Client: The target is a DUF6894 domain-containing protein from Bradyrhizobium, possibly just one domain of it. The site is an exposed strand edge and the helical face beside it.

Target sequence: MTRYSFKISNGGDFSDSEELPNDQEAWHQALRTVRDIESTLNPNGGDWSLVVHREGDPLYRIDVRAQKLN

Starting minibinder: EEEKEKADYIFEIKIENPKKKGLSLEVRFTIDQDDGDINVYFYAEKSKKEDAPLPADNFDEFIKELLSDKDADEDYKALYEIFLRFYEKIFK

Predicted starting complex, target first:
């Protein structure tokens, strides 16, 4: 079990830590977290990101941009 | 002159994952409401820029089929699921 933290950089300071068996499980959790957060965000778009740290070291980043162009 | 309602959107996911180099999703789509009909012109680009736009007469069924395909790349399925959450909000 390794400790991972998940931090959202858009508006709400969502930061949570979990113990997960490996990096692949942390990656799957990151994707699920992004999916769940997106479902609650304002539909008019914006930029936000999720950053995963493994025992304090940066490991993954997911950046989302949703934009109405005209 | 008055334009019919058209809206162009971009939805983009960028990844920093050393084992997933080139994994990304960029979706551009246009909603065109003409004479009470809604038309969605959908295309998505993966890390390779050679994907062609996919016309989506039945967009909801396209996404459901993609997500239920057991042979499809799980990472891209997850990215499309995230896009679907954004897309669904536009129509609510």
């Amino acid at each position: 079990m390794t400790r991972y933290s998940f931090k959202i950089s858009n508006g709400g300071d969502f930061s949570d830590s979990e113990e997960l068996p490996n990096d692949q499980e942390a990656w799957h959790q990151a994707l699920r977290t992004v999916r769940d957060i997106e479902s609650t965000l304002n539909p008019n778009g914006g930029d936000w990101s999720l950053v995963v740290h493994r025992e304090g070291d940066p490991l993954y980043r997911i950046d989302v941009r949703a934009q109405k162009l005209n | 002159e008055e334009e019919k309602e058209k809206a162009d959107y971009i939805f983009e996911i960028k990844i920093e994952n050393p084992k997933k180099k080139g994994l990304s999703l960029e979706v551009r789509f246009t909603i065109d409401q003409d004479d009470g009909d809604i038309n969605v012109y959908f295309y998505a680009e993966k890390s390779k820029k050679e994907d062609a736009p996919l016309p989506a007469d039945n967009f909801d069924e396209f996404i459901k089929e993609l997500l239920s395909d057991k042979d499809a790349d799980e990472d891209y399925k997850a990215l499309y699921e995230i896009f679907l959450r954004f897309y669904e909000k536009i129509f609510k």

Consultant: All structures and binding effects here are model predictions, so experiments might show something different. The binder's first strand pairs with the target strand from Arg61 to Leu69, while its second helix lies along the target's helix.

Client: Trial 1 mutates the binder with K6N and I82V. Its Lys6 grazes target Asn70, and its helical Ile82 rests against target Val34, Arg35 and Glu38.

Consultant: Predicted affinity decreases relative to the start, which remains the running best. Binder Val82 reaches only target Val34, so the shorter side chain may leave the helices less snugly packed.

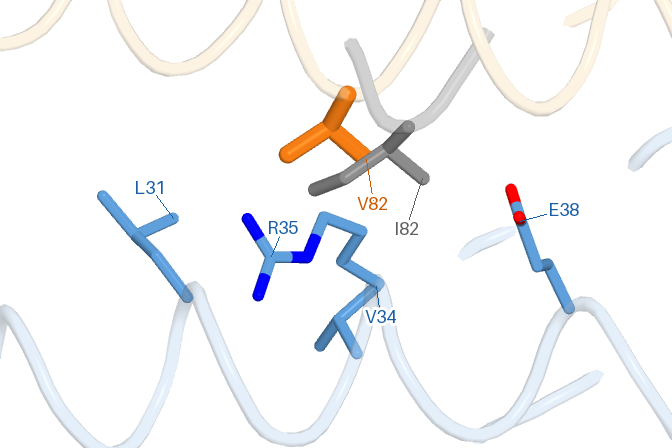
I82V beside target Val34, Arg35 and Glu38, with the old side chain gray, the new one orange and target residues blue. Dashes in these pictures mark polar contacts in a single prediction; some don't hold up in repeat predictions, and the text doesn't count them.

Client: Trial 2 tries I15M and K89V. Binder Ile15 touches target Trp27 and Ile62; binder Lys89 meets target Pro43 and hydrogen-bonds to the backbone of Glu38 and Leu41.

Consultant: The pair is predicted to weaken binding. Methionine keeps only target Trp27, and valine only Pro43. Valine's side chain cannot donate hydrogen bonds, which may contribute.

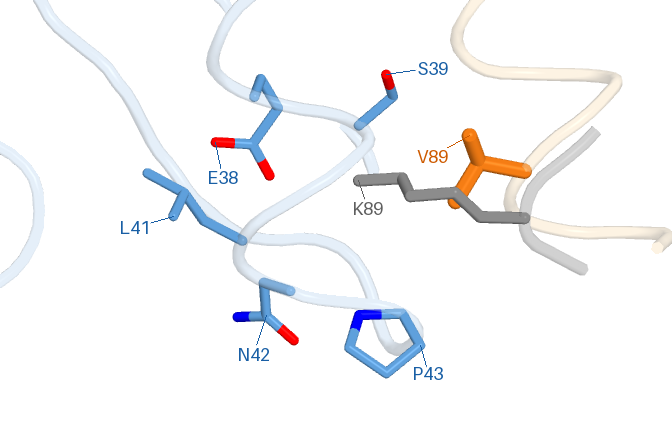
K89V near target Glu38, Leu41 and Pro43.

Client: Trial 3 has I13V and L23E. Binder Ile13 skims target Ile62, Asp63 and Val64, and binder Leu23 brushes target Trp27.

Consultant: Predicted affinity is essentially unchanged, and the start is kept. Valine stays marginal and glutamate finds no steady partner, suggesting that neither position contributes much.

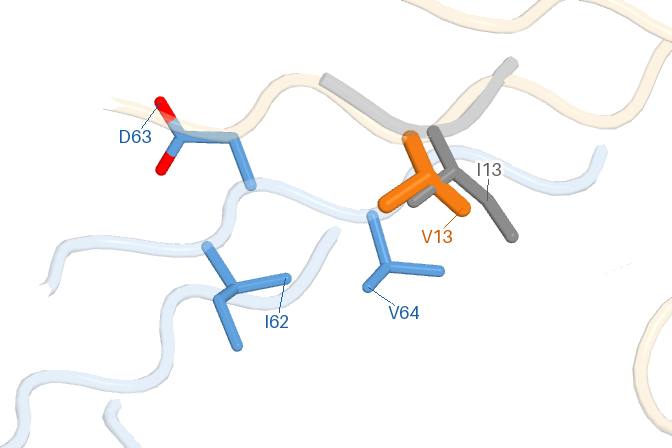
I13V beside target Ile62, Asp63 and Val64.

Client: Trial 4 puts E12D and E16L in the pairing strand. Binder Glu12 makes a backbone hydrogen bond and a salt bridge with target Arg65. Binder Glu16 pairs with target Arg61, near the similarly charged Asp63.

Consultant: This design is far less likely to bind, by the model. No reliable bound arrangement emerges. Perhaps the shorter aspartate reaches target Arg65 poorly, or leucine suits the charged surroundings badly.

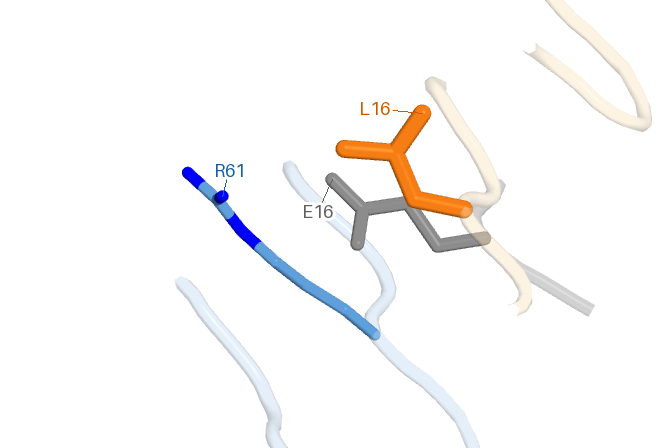
E16L beside target Arg61.

Client: Trial 5 combines D75E with K89V. Binder Asp75 hydrogen-bonds to target Trp27, and binder Lys89 holds the target backbone at Glu38 and Leu41.

Consultant: Together they are expected to reduce affinity sharply. Glutamate merely leans on target Trp27, and valine on Leu41. Losing hydrogen bonds at both ends of the binder helix plausibly loosens it.

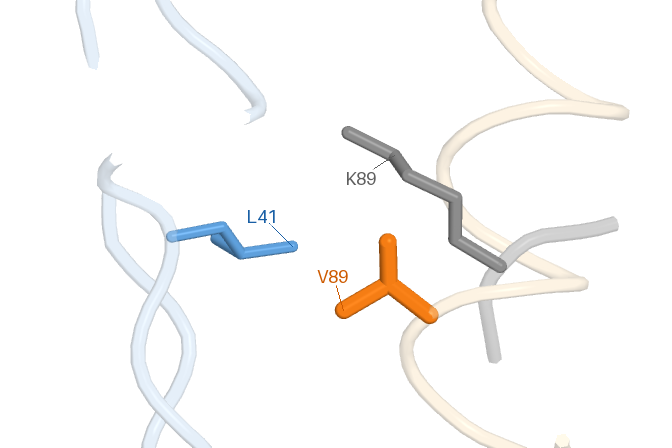
K89V near target Leu41, with the old binder overlaid on the new pose.

Client: Trial 6 brings Y9W and N17V. Binder Tyr9, in the strand, lies against target Lys68; binder Asn17, in the following loop, touches target Trp27 and Tyr60.

Consultant: These are predicted to strengthen binding, and both enter the running best. Binder Trp9 spreads across target Asn44, Gly45, Ala66, Gln67 and Lys68. Valine keeps target Tyr60, while binder Pro18 settles onto target Pro58, Leu59 and Tyr60. The broader ring, the reseated loop or both could be responsible.

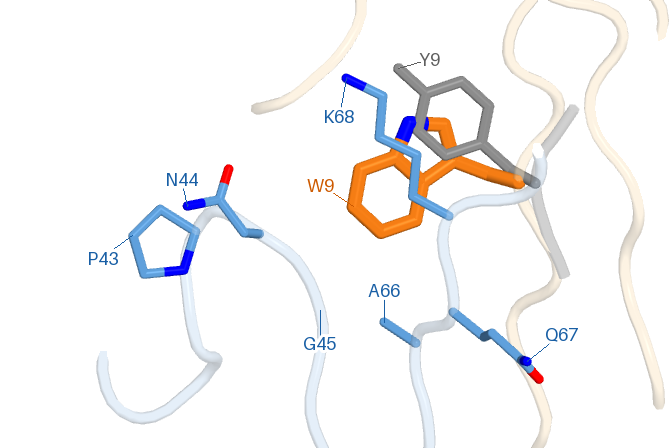
Y9W among target Asn44, Gly45, Ala66, Gln67 and Lys68.

Client: Trial 7 tries I13V and P18F on that design. Binder Ile13 grazes target Ile62 and Asp63, and binder Pro18 covers target Pro58 through Tyr60.

Consultant: Predicted affinity decreases steeply. Phenylalanine adds contact with target Arg61 and a backbone hydrogen bond to Leu59, but binder Lys19 approaches target Arg54. Charge repulsion or the loss of proline's rigidity may outweigh the gains.

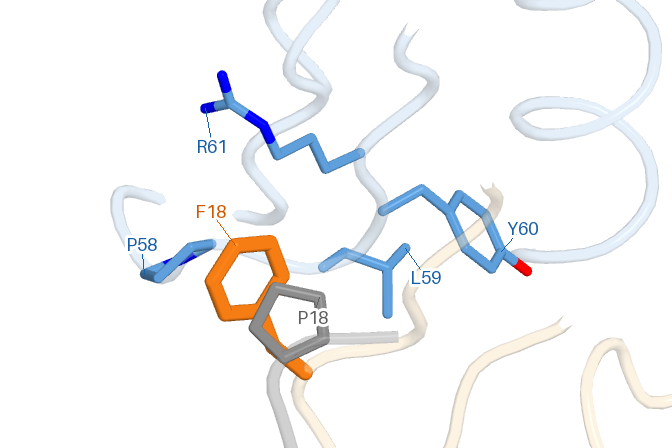
P18F beside target Pro58, Leu59, Tyr60 and Arg61.

Client: Trial 8 is E26K with L67V. Binder Glu26 has no lasting target contact; binder Leu67, in the first helix, sits against target Trp27 and Tyr60.

Consultant: The pair is expected to enhance affinity and is carried forward. Valine touches the same rings, lysine stays clear of the target, and binder Asp69 now meets target Trp27. A smaller side chain may let the adjoining loop approach, though the contacts explain little.

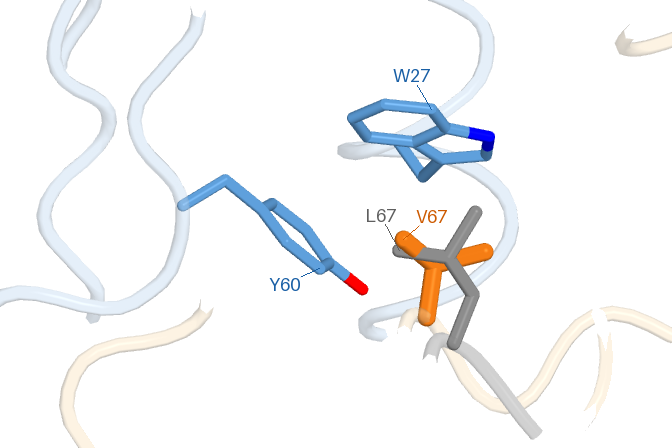
L67V against target Trp27 and Tyr60.

Client: What about trial 9, E12Y and K70N? Binder Glu12 has its salt bridge to target Arg65, and binder Lys70 just reaches target Gln24.

Consultant: They are predicted to diminish binding. Tyrosine keeps the backbone bond and rests on target Arg65, while asparagine still brushes Gln24. Ring packing is probably a poor substitute for the charge pair.

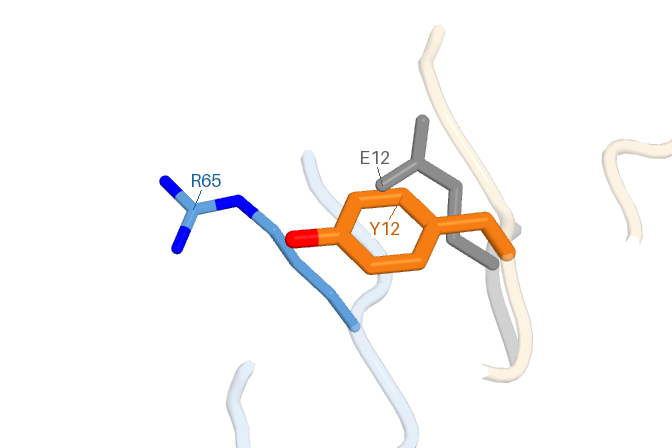
E12Y beside target Arg65.

Client: Trial 10 changes the second helix with R85F and F86I. Binder Arg85 lies on target Arg35 despite their like charges and forms a salt bridge with Asp36. Binder Phe86 touches target Ala66.

Consultant: Binding is predicted to weaken greatly. The new phenylalanine keeps target Arg35 but loses the salt bridge, and isoleucine only skims target Leu41 and Val64. Removing the repulsion apparently cannot make up for those losses.

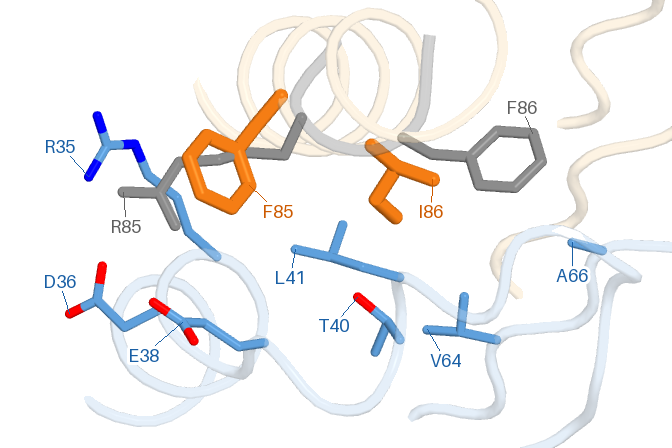
R85F and F86I near target Arg35, Asp36, Leu41, Val64 and Ala66.

Client: Trial 11 has D8L and I10L. Binder Asp8 pairs with the backbone of target Leu69; binder Ile10 pairs with target Gln67 and touches Leu69.

Consultant: Predicted affinity holds about level, so neither is adopted. The leucines preserve those contacts, as might be expected where the backbone does much of the work.

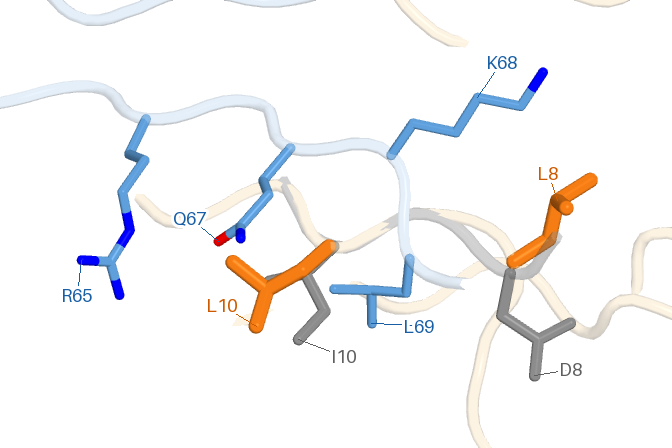
I10L and D8L along target Gln67, Lys68 and Leu69.

Client: Trial 12 pairs F11Y with E12K. Binder Phe11 rests on target Val64 and Ala66, next to binder Glu12's bridge to target Arg65.

Consultant: By the model, this variant is much less likely to bind, and it has no dependable placement on the target. Lysine could repel target Arg65, and tyrosine's hydroxyl may be costly to bury against nonpolar residues.

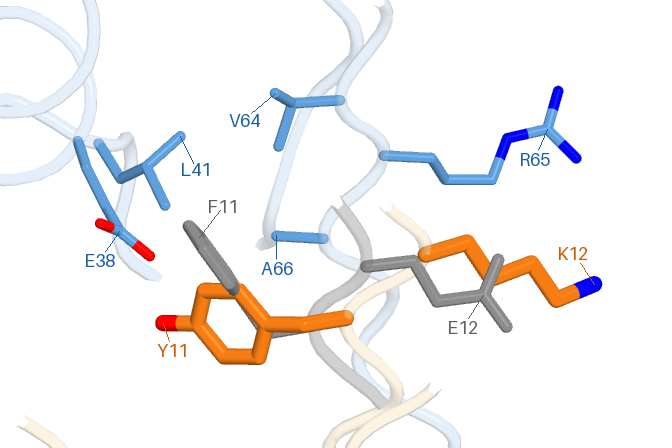
F11Y and E12K near target Val64, Arg65 and Ala66.

Client: Trial 13 is K70P with D75E. Binder Lys70 brushes target Gln24, and binder Asp75 hydrogen-bonds to target Trp27.

Consultant: This is expected to reduce affinity. Proline makes no steady contact, and glutamate hardly touches target Trp27. The longer acid may fit poorly, or proline may distort its loop.

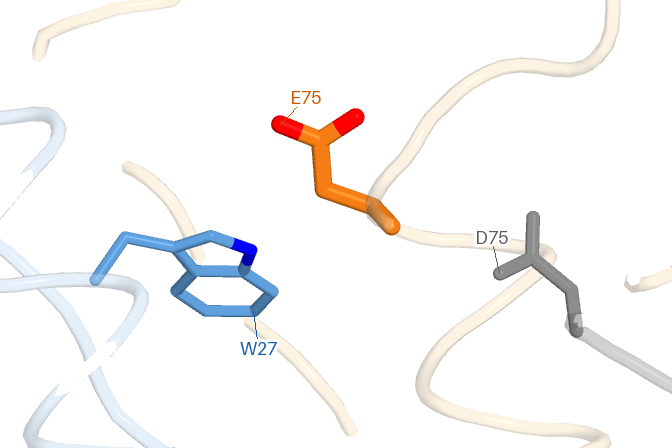
D75E beside target Trp27, with the old binder overlaid on the new pose.

Client: Trial 14 brings I10D and V67Y. Binder Ile10 contacts target Gln67 and Leu69, and binder Val67 meets target Trp27 and Tyr60.

Consultant: Predicted affinity decreases markedly. Aspartate keeps the strand contacts but sets a charge against nonpolar target Leu69. Tyrosine hydrogen-bonds to target Trp27 and trades Tyr60 for Gln24, while binder Val17 also loses target Tyr60. Either the charge or the bulk could be the cause.

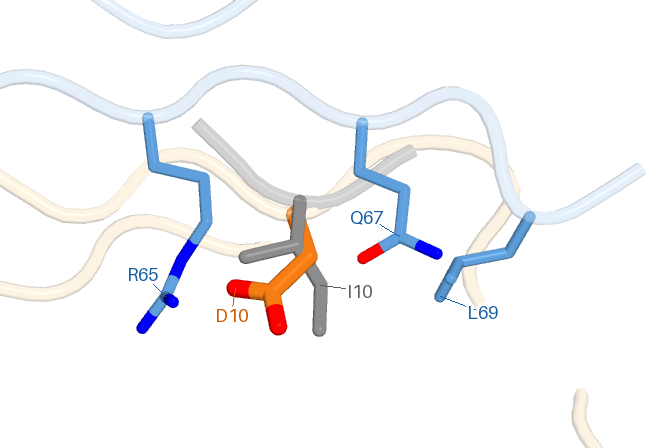
I10D near target Arg65, Gln67 and Leu69.

Client: Trial 15 tries P18Y and F86L. Binder Pro18 lies over target Pro58 through Tyr60, and binder Phe86 on target Ala66.

Consultant: The combination is predicted to diminish binding. Tyrosine adds target Val51, Arg61 and a backbone bond to Leu59; leucine exchanges target Ala66 for Leu41. The extra contacts may not repay a looser loop or the missing phenyl ring.

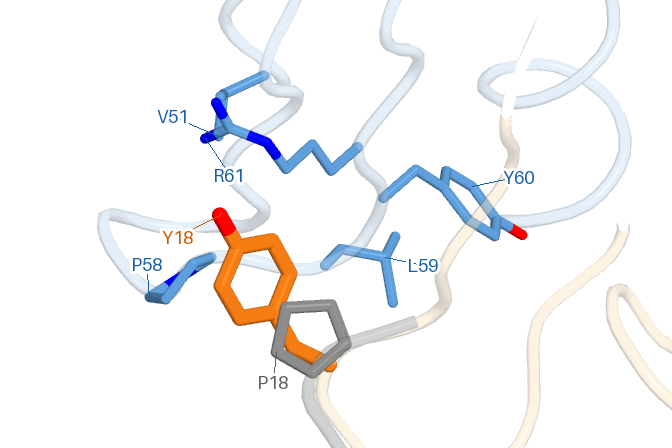
P18Y among target Val51, Pro58, Leu59, Tyr60 and Arg61.

Client: Trial 16 makes E3F near the binder's amino terminus and E74K in its second helix. Neither glutamate touches the target consistently.

Consultant: Predicted affinity increases, making this the running best. Binder Phe3 lies against target Leu69, and binder Lys74 against target His28. Both seem to extend the rim of the interface, though their shares cannot be separated.

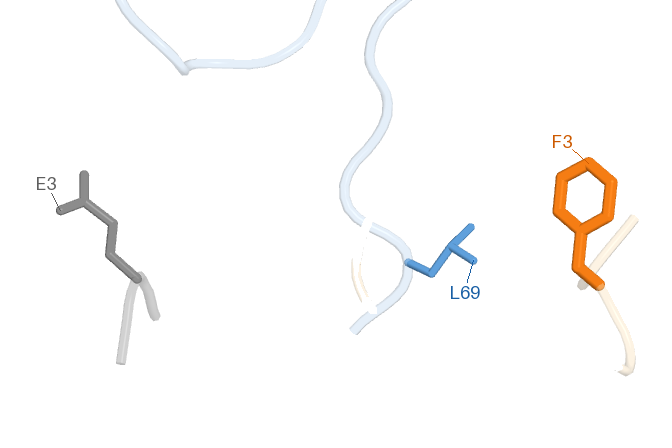
E3F beside target Leu69, with the old binder overlaid on the new pose.

Client: Trial 17 has D8N and D75E. Binder Asp8 bonds to the backbone of target Leu69, and binder Asp75 to target Trp27.

Consultant: They are predicted to weaken binding. Both bonds survive, and asparagine adds one to target Asn70, glutamate one to target His28. Binder Val67 does lose target Tyr60, but the contacts give no clear explanation.

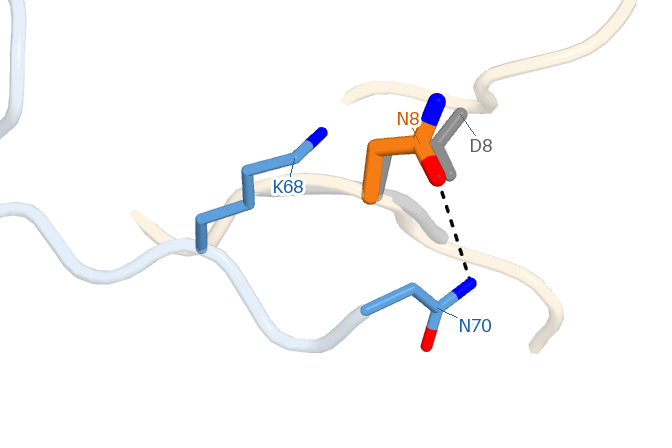
D8N near target Lys68 and Asn70.

Client: Trial 18 applies V17N and P18F. Binder Val17 touches target Tyr60, which binder Pro18 also covers, along with target Pro58 and Leu59.

Consultant: That is expected to reduce affinity greatly. Asparagine has no stable partner, phenylalanine shifts to target Trp27, and binder Val67 loses both its aromatic partners. The loop seems to have slipped from its seat.

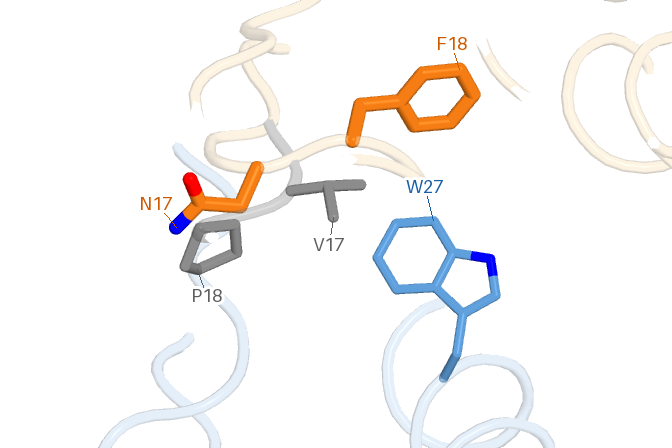
P18F and V17N near target Trp27, with the old binder overlaid on the new pose.

Client: Trial 19 combines D8N and F86L. Binder Asp8 pairs with target Leu69, and binder Phe86 now touches target Glu38 and Ala66.

Consultant: The design is less likely to bind, by the model. Asparagine keeps the pairing, but leucine only grazes target Leu41 and Val64. Binder Phe11 loses target Val64, and binder Lys89 its salt bridge to target Glu38, so the lost ring may have supported its neighbours.

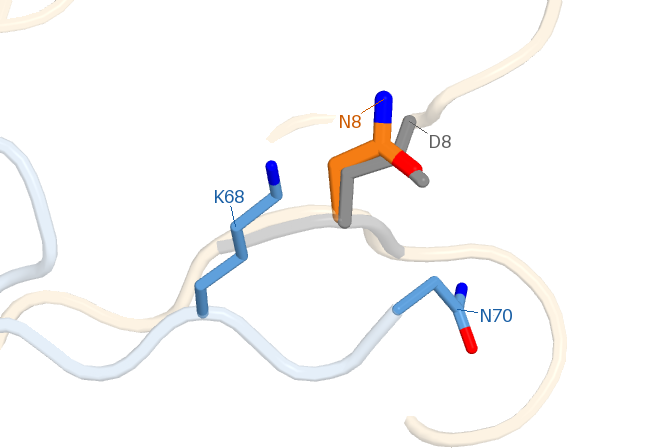
D8N beside target Lys68 and Asn70.

Client: Which design comes out best overall?

Consultant: The one from trial 16, carrying E3F, Y9W, N17V, E26K, L67V and E74K. Its predicted affinity is far above the start's, and its interface is modelled with confidence.

Final sequence: EEFKEKADWIFEIKIEVPKKKGLSLKVRFTIDQDDGDINVYFYAEKSKKEDAPLPADNFDEFIKELVSDKDADKDYKALYEIFLRFYEKIFK

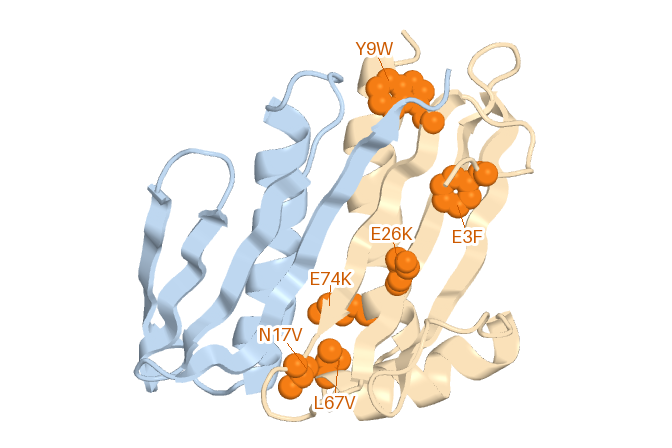
The whole final complex, with the target pale blue, the binder pale orange and side chains that differ from the start as orange spheres.

Client: So what does this target want from a binder?

Consultant: The mutations come in pairs, so preferences at single positions are inferences. The predictions favor a strand paired along target Arg61 to Leu69, with a broad aromatic at binder position 9, a nonpolar residue at 10, phenylalanine at 11 and glutamate at 12, facing target Arg65. They favor compact nonpolar residues around target Tyr60, namely binder Val17, Pro18 and Val67.

Along the second helix, they favor binder Asp75 bonding to target Trp27, full-sized hydrophobic side chains at binder Ile82 and Phe86, and long basic ones at binder Arg85 and Lys89, near target Glu38. Binder Phe3 and Lys74 add contacts at the rim.

They disfavor designs that replace binder Pro18 with an aromatic, lengthen its Asp75, shrink its Phe86, or give up its Glu12 or Lys89, even where new contacts appear in exchange.